Side-chain preferences of a nanobody against a Malassezia CoA-binding domain-containing protein

The target was a CoA-binding domain-containing protein from Malassezia, possibly represented here by a single domain.

Target sequence: MVSPAEQHAMHQFFRARQYAVVGASADRNKFGNKVLRWYIDRHLNVTPVHPSQSSIEGHMATKTLGDVMDQAPNPYEALTGVSIITPPSVSLKLLQDAISDKRISGFWLQPGAADALVVKWISEQPTDLQKKMIYSGPCILVEGDNLARMTGRL

Starting nanobody (VHH) sequence: EVQLVESGGGVVQPGGSLRLSCAASGFTISDYNMYWYRQAAGIERELIAAIYPNGSTNYVDSVKGRFTISRDNSENTMYLQMNSLRAEDTGLYYCARLSVDEADDFETMYLIWGQGTLVTVSS

This is the structural model for those sequences.
């Protein structure tokens, strides 16, 4: 079984009202593009995050994750779920910078985004923060539909 | 060559048990997300259970408490223990591996499938 904290994170992820894809890609063969299109195809409110591209798959991109919440109309009520498709060292820095942002209700590190150092760092956080983290292997492209249906989002 | 071969399907009465096997070759099973799916006639394949590289597992609600996914890394084989079987569990059971290209930038993600093993639950 995934830990109780991660199980909680999986069951709550799709209660968010908007989503961000960090590591989004314009290349349709890449994982970051497939995850972005997963949200788009399901009519979920999603923003790609990319340091240099201004739009991806017809959606305006932001340069930073913080910008996604900054431009949202009700970011403390309509919370954000974040999909992370980045190398582990980038993922770790992103989490360290963003974990205290109360506008974010969940972080979903896709397969390959978390290594042993990321997992160790997550395990050292308070339980209430661990309850926001999906990182042990779950993939939104495989498991996202079931989880989104459980919350009524799909 | 990557291959997944399911076995252990058969006919069983309601309330009975079966153990399915998924023998993997061409890769190390503990390095990948592995899944069991099932498909009833005329319906899309549905995910039922997952096991991740660190050994953690997950289940859909309809099988939770009745089915157990596991693996034996020394035999490179994944299992599905199915208990308290019901008529609605009838279907073709597939194992699948999540494949991610080893390229630097997560180039491609897709599932590799076995051929399936049939489970029939009938009185």
């Amino acid at each position: 079984m995934v830990s109780p904290a991660e199980q909680h994170a999986m069951h709550q992820f799709f209660r968010a009202r908007q989503y961000a894809v960090v590591g989004a890609s314009a290349d349709r063969n890449k994982f970051g593009n497939k995850v972005l299109r997963w949200y788009i195809d399901r009519h979920l409110n999603v923003t790609p995050v990319h340091p240099s591209q201004s739009s991806i798959e017809g959606h305006m991109a932001t340069k930073t994750l913080g910008d996604v919440m900054d431009q949202a109309p009700n970011p403390y009520e309509a919370l954000t779920g974040v999909s992370i498709i980045t190398p582990p060292s980038v993922s770790l820095k992103l989490l360290q910078d963003a974990i205290s942002d109360k506008r974010i209700s969940g972080f979903w590190l896709q397969p390959g985004a978390a290594d042993a150092l990321v997992v160790k760092w997550i395990s050292e956080q308070p339980t209430d923060l661990q309850k926001k983290m999906i990182y042990s292997g779950p993939c939104i492209l495989v498991e996202g539909d079931n989880l989104a249906r459980m919350t009524g989002r799909l | 060559e990557v291959q997944l071969v399911e076995s252990g399907g058969g006919v069983v009465q309601p309330g009975g048990s079966l153990r399915l096997s998924c023998a993997a070759s061409g890769f190390t099973i503990s390095d990948y997300n592995m899944y069991w799916y099932r498909q009833a006639a005329g319906i899309e394949r549905e995910l039922i259970a997952a096991i991740y590289p660190n050994g953690s597992t997950n289940y859909v609600d309809s099988v939770k408490g009745r089915f157990t996914i596991s693996r034996d890394n020394s035999e490179n084989t994944m299992y599905l223990q199915m208990n308290s079987l019901r008529a609605e569990d009838t279907g073709l059971y597939y194992c699948a591996r999540l494949s991610v290209d080893e390229a630097d930038d997560f180039e491609t993600m897709y599932l590799i499938w076995g051929q399936g093993t049939l489970v029939t639950v009938s009185s």

Numbering is sequential along each chain and follows no antibody scheme. The site on the target combined helices and loops: the N-terminal region, the stretch from N29 to K34, the loops around I85 and P111, and the segment from S136 to M150. The binder's CDR1 and CDR2 initially lay near target G137 and E143, while CDR3 reached across to K30 and F31. All structures were computed, and every outcome reflects a prediction rather than a measured affinity. Each step mutated one binder residue of the running best, at first the starting design.

1. After Y52P, predicted binding was greatly reduced. This CDR2 tyrosine had rested against target V2 and S136 to P138 and hydrogen-bonded to E143. With proline, the binder could not be placed reliably, perhaps because proline lacks the ring's reach and constrains the backbone.

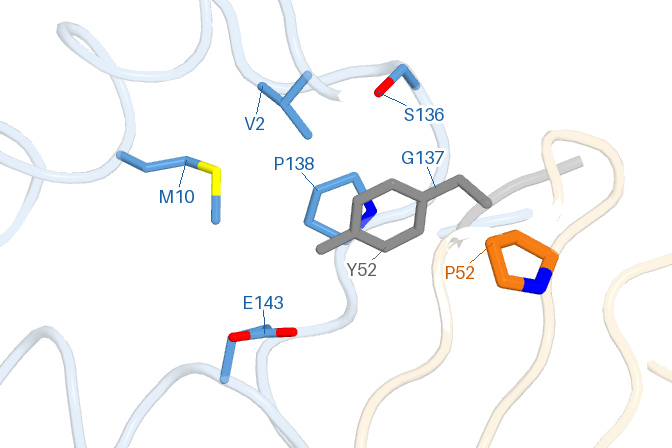
Y52P, with the old side chain in gray, the new one in orange, and target residues including V2, P138 and E143 in blue. Dashes in these pictures mark polar contacts in a single prediction; the discussion ignores those that don't recur across predictions.

2. Given Y52R, the model expected much weaker binding. Again, no dependable arrangement of the complex emerged. Arginine could in principle pair with target E143, but its flexible, charged side chain was probably a poor substitute for an aromatic ring against G137 and P138.

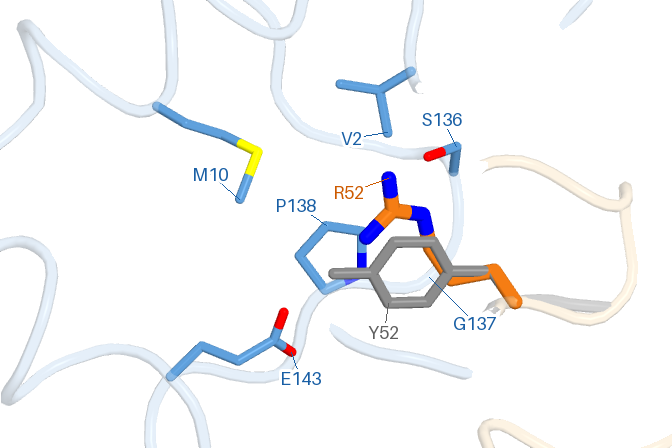
Y52R laid onto the earlier design's pose, near target V2, G137, P138 and E143.

3. The binder bearing S56I was predicted to engage the target about as tightly as the running best. In CDR2, serine had touched target V2, and isoleucine also reached M1 and S136. Contacts lost by binder L98 and F106 may have offset the gain, and serine stayed.

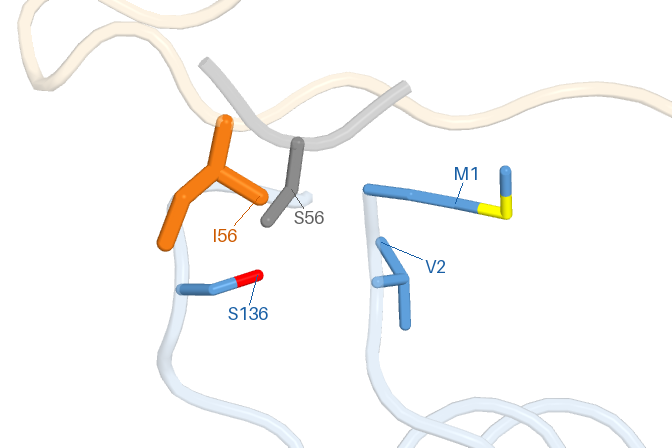
S56I beside target M1, V2 and S136.

4. Predicted affinity for the N58Y variant rose sharply, making it the running best. The CDR2 asparagine had only grazed target Q7 and M10. Tyrosine lay against M10, E143 and L147 and hydrogen-bonded to N146, which binder V60 now touched too. The large ring probably covered helical surface beyond asparagine's reach.

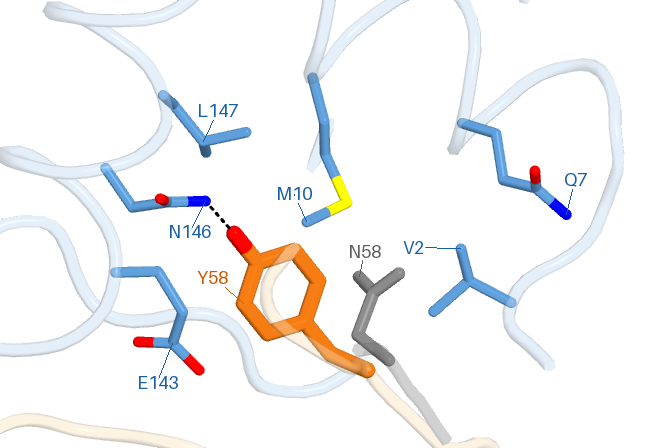
N58Y among target M10, E143, N146 and L147.

5. Modelled binding after E107M was essentially unchanged, and the mutation was not kept. The CDR3 glutamate had made a backbone hydrogen bond with target K30. Methionine made one with F31 and nestled against F31, I85, T86 and G112. Binder F106 had already used that patch, so this may have been more an exchange than an addition.

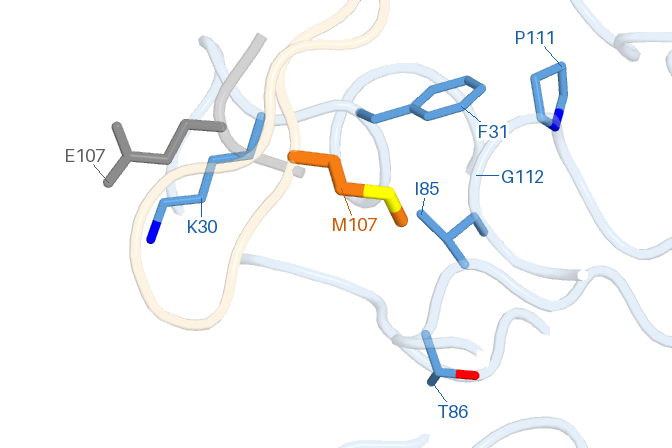
E107M near target K30, F31, I85, T86 and G112.

6. With Y58L, the expected binding was diminished. Leucine retained contact with target M10 but gave up E143, L147 and the hydrogen bond to N146. Hydrophobicity alone seemed insufficient without the span of tyrosine.

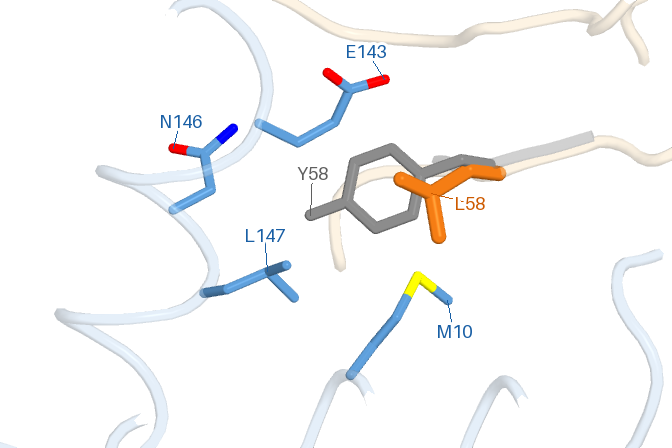
Y58L facing target M10, E143, N146 and L147.

7. The N33L binder was predicted to hold the target far less tightly than the running best. The CDR1 asparagine had hydrogen-bonded to the backbone of target G137, whereas the variant had no trustworthy placement. Leucine is similar in size but its side chain cannot form that bond, suggesting that the polar amide mattered.

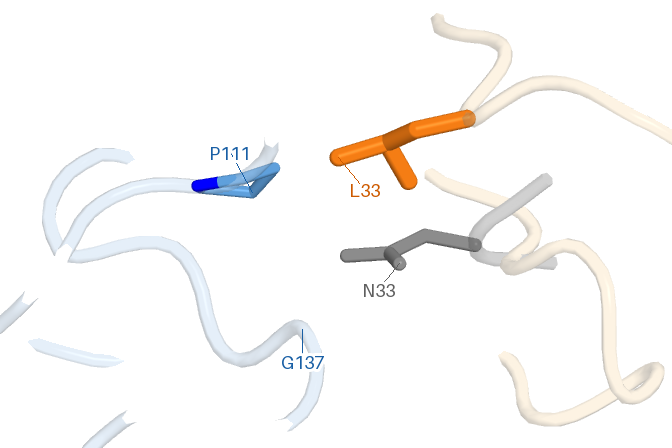
N33L near target P111 and G137.

8. Computed affinity went up with E102V, which was carried forward. The CDR3 glutamate had made no lasting contact, while valine settled against target G112. A small nonpolar group plausibly suited the exposed backbone of this glycine. The gain came although binder Y35 lost its packing against E143 and binder Y58 its bond to N146.

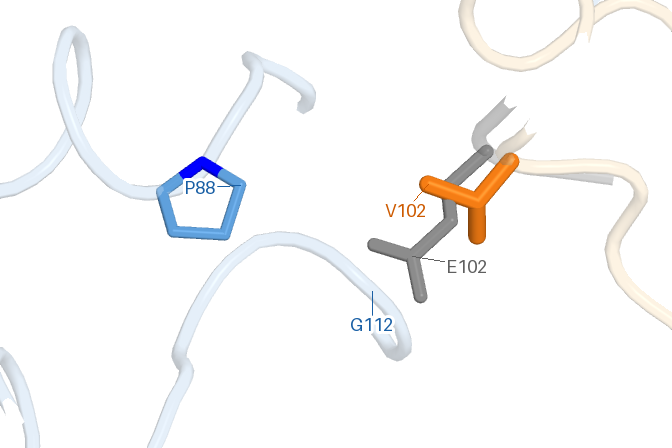
E102V beside target P88 and G112.

9. After S56V, predicted binding was reduced. Valine kept serine's contacts with target M1 and V2 and added S136, but binder Y52 lost contact with V2. The branched side chain may have disturbed that tyrosine, although the larger isoleucine had been tolerated in an earlier background, so bulk alone was no explanation.

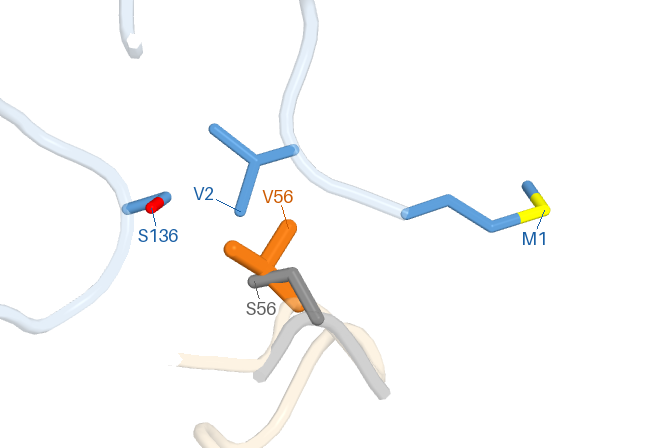
S56V near target M1, V2 and S136.

10. Given Y35F, the model expected greatly diminished binding. The CDR1 ring still met target V142, but removing its hydroxyl eliminated the hydrogen bond to E143. So large an effect from one group suggested that a polar partner for this glutamate was important.

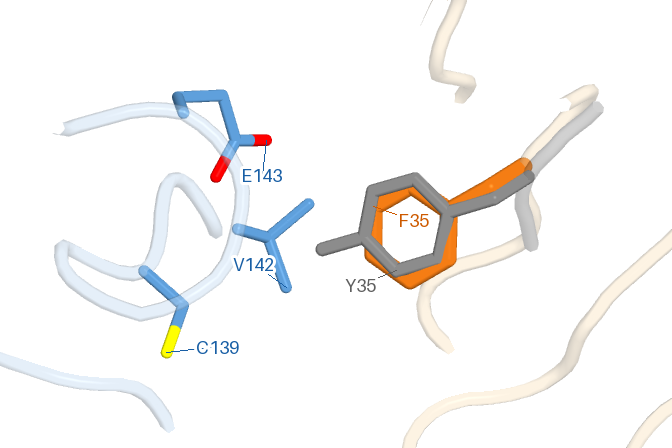
Y35F with target C139, V142 and E143.

11. The binder carrying F106V was modelled as engaging less tightly than the running best. In CDR3, phenylalanine had covered target F31, I85, T86, P87 and G112, with a backbone hydrogen bond to F31. Valine touched only N29, and contacts shifted elsewhere. Leaving this largely nonpolar patch unfilled was the likely cost.

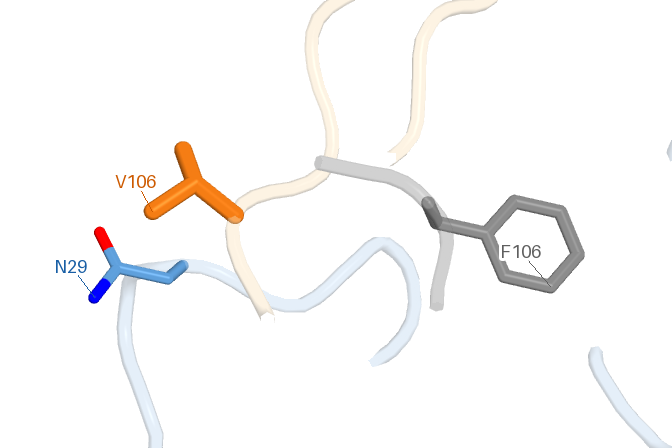
F106V near target N29, with the old binder laid onto the new pose.

12. Predicted affinity for the E107I variant increased, and it became the running best. Glutamate had by then only brushed target N29 to F31. Isoleucine contacted F31, I85, T86, G112 and A113 and took over the backbone bond to F31 from binder F106, which moved against K30. Binder V100 and V102 also gained target P111 and P87, respectively. Methionine had reached much the same patch without benefit, so isoleucine's branched shape, or the presence of V102, may have made the difference.

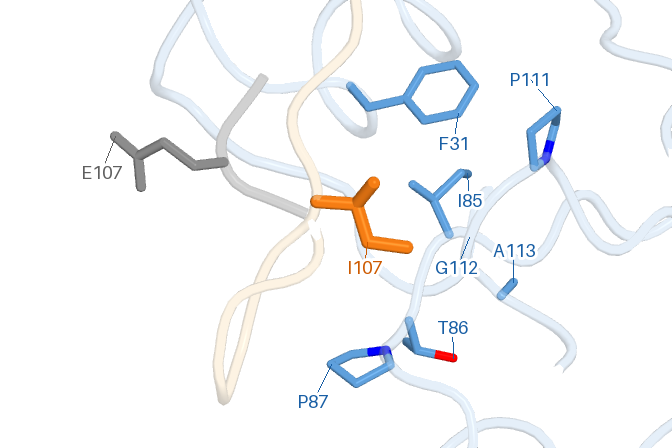
E107I among target F31, I85, T86, G112 and A113, with the old binder laid onto the new pose.

13. Computed binding after Y58H was weaker. Histidine kept target E143 and L147 and restored the hydrogen bond to N146, but lost M10. Together with the leucine result, this suggested that spanning both M10 and L147 mattered more than that bond.

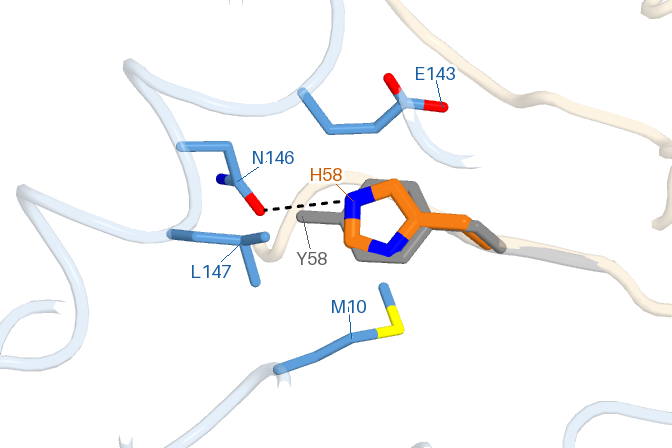
Y58H facing target M10, E143, N146 and L147.

14. With T108Y, the model anticipated diminished binding. The CDR3 threonine had leaned on target K30, whereas tyrosine met N29. Neighboring binder I107 lost G112 and A113, so the bulky ring may have shifted the loop out of position.

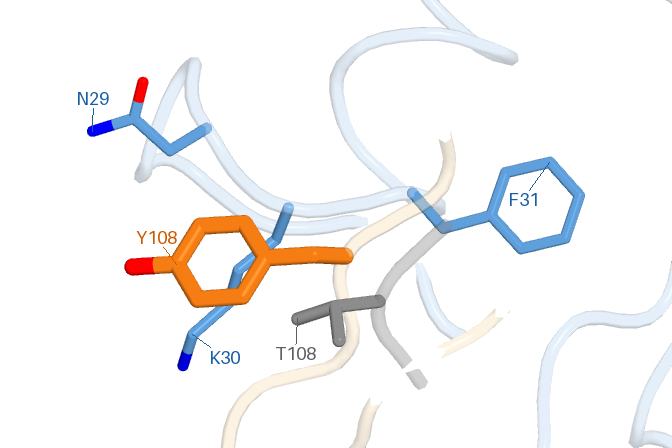
T108Y beside target N29, K30 and F31.

15. The F106G binder was predicted to engage about as tightly as the running best and was not adopted. Phenylalanine now rested only on target K30, which glycine scarcely reached. Binder D105 gained a salt bridge to K30, perhaps offsetting lost contacts at target G112 and A113. The ring appeared dispensable once I107 occupied the F31 patch.

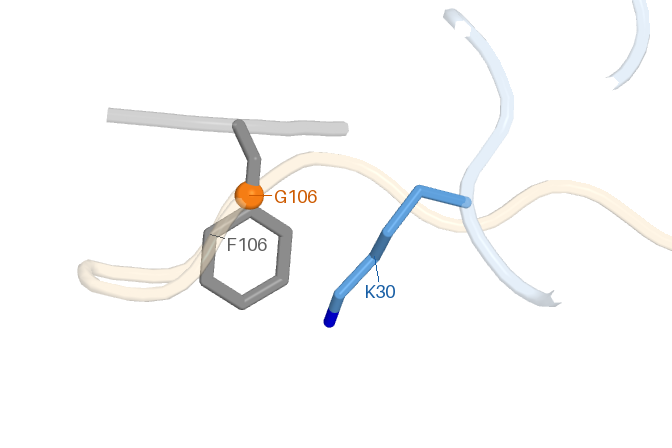
F106G next to target K30.

16. Predicted affinity went down when S56V was tried on the I107 background. Valine touched target M1 and V2, just as serine had. Binder Y52 again lost V2, and binder Y58 lost L147, consistent with a disturbance of the nearby tyrosines.

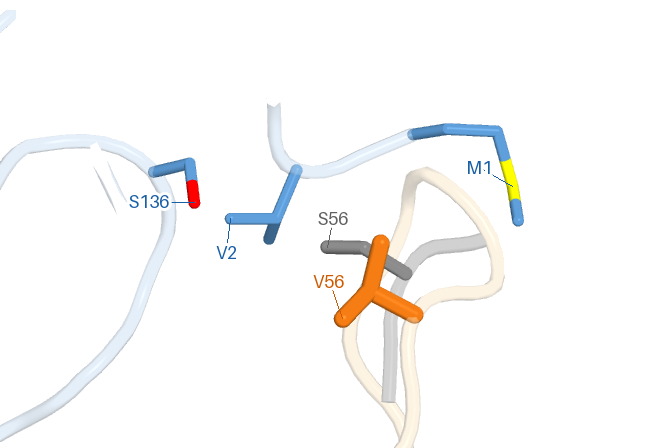
S56V alongside target M1, V2 and S136.

The best design overall combined N58Y, E102V and E107I. Its interface was modelled with confidence, and its predicted binding ranked far above that of the start.

Final sequence: EVQLVESGGGVVQPGGSLRLSCAASGFTISDYNMYWYRQAAGIERELIAAIYPNGSTYYVDSVKGRFTISRDNSENTMYLQMNSLRAEDTGLYYCARLSVDVADDFITMYLIWGQGTLVTVSS

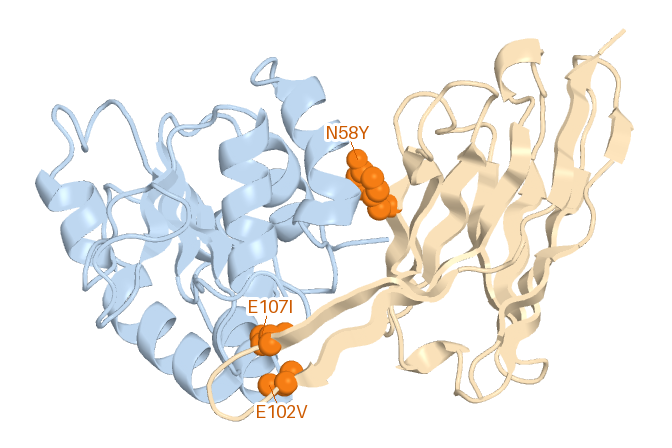
The whole final complex, with the target in pale blue, the binder in pale orange, and the side chains that differ from the start as orange spheres.

Against this target, the predictions favored a binder with polar and aromatic anchors in CDR1 and CDR2: N33 for the backbone of target G137, Y35 and Y52 near E143, and Y58 spanning M10 and L147. Tyrosine was strongly preferred to phenylalanine at position 35, although its hydrogen bond was not evident in the final model. In CDR3, they favored branched nonpolar side chains, V102 against target P87 and G112 and I107 in the patch formed by F31, I85 and T86. With that patch filled, position 106 tolerated even glycine. They disfavored leucine at binder position 33, proline or arginine at 52, valine at 56, smaller replacements for tyrosine at 58, and a bulky tyrosine at 108.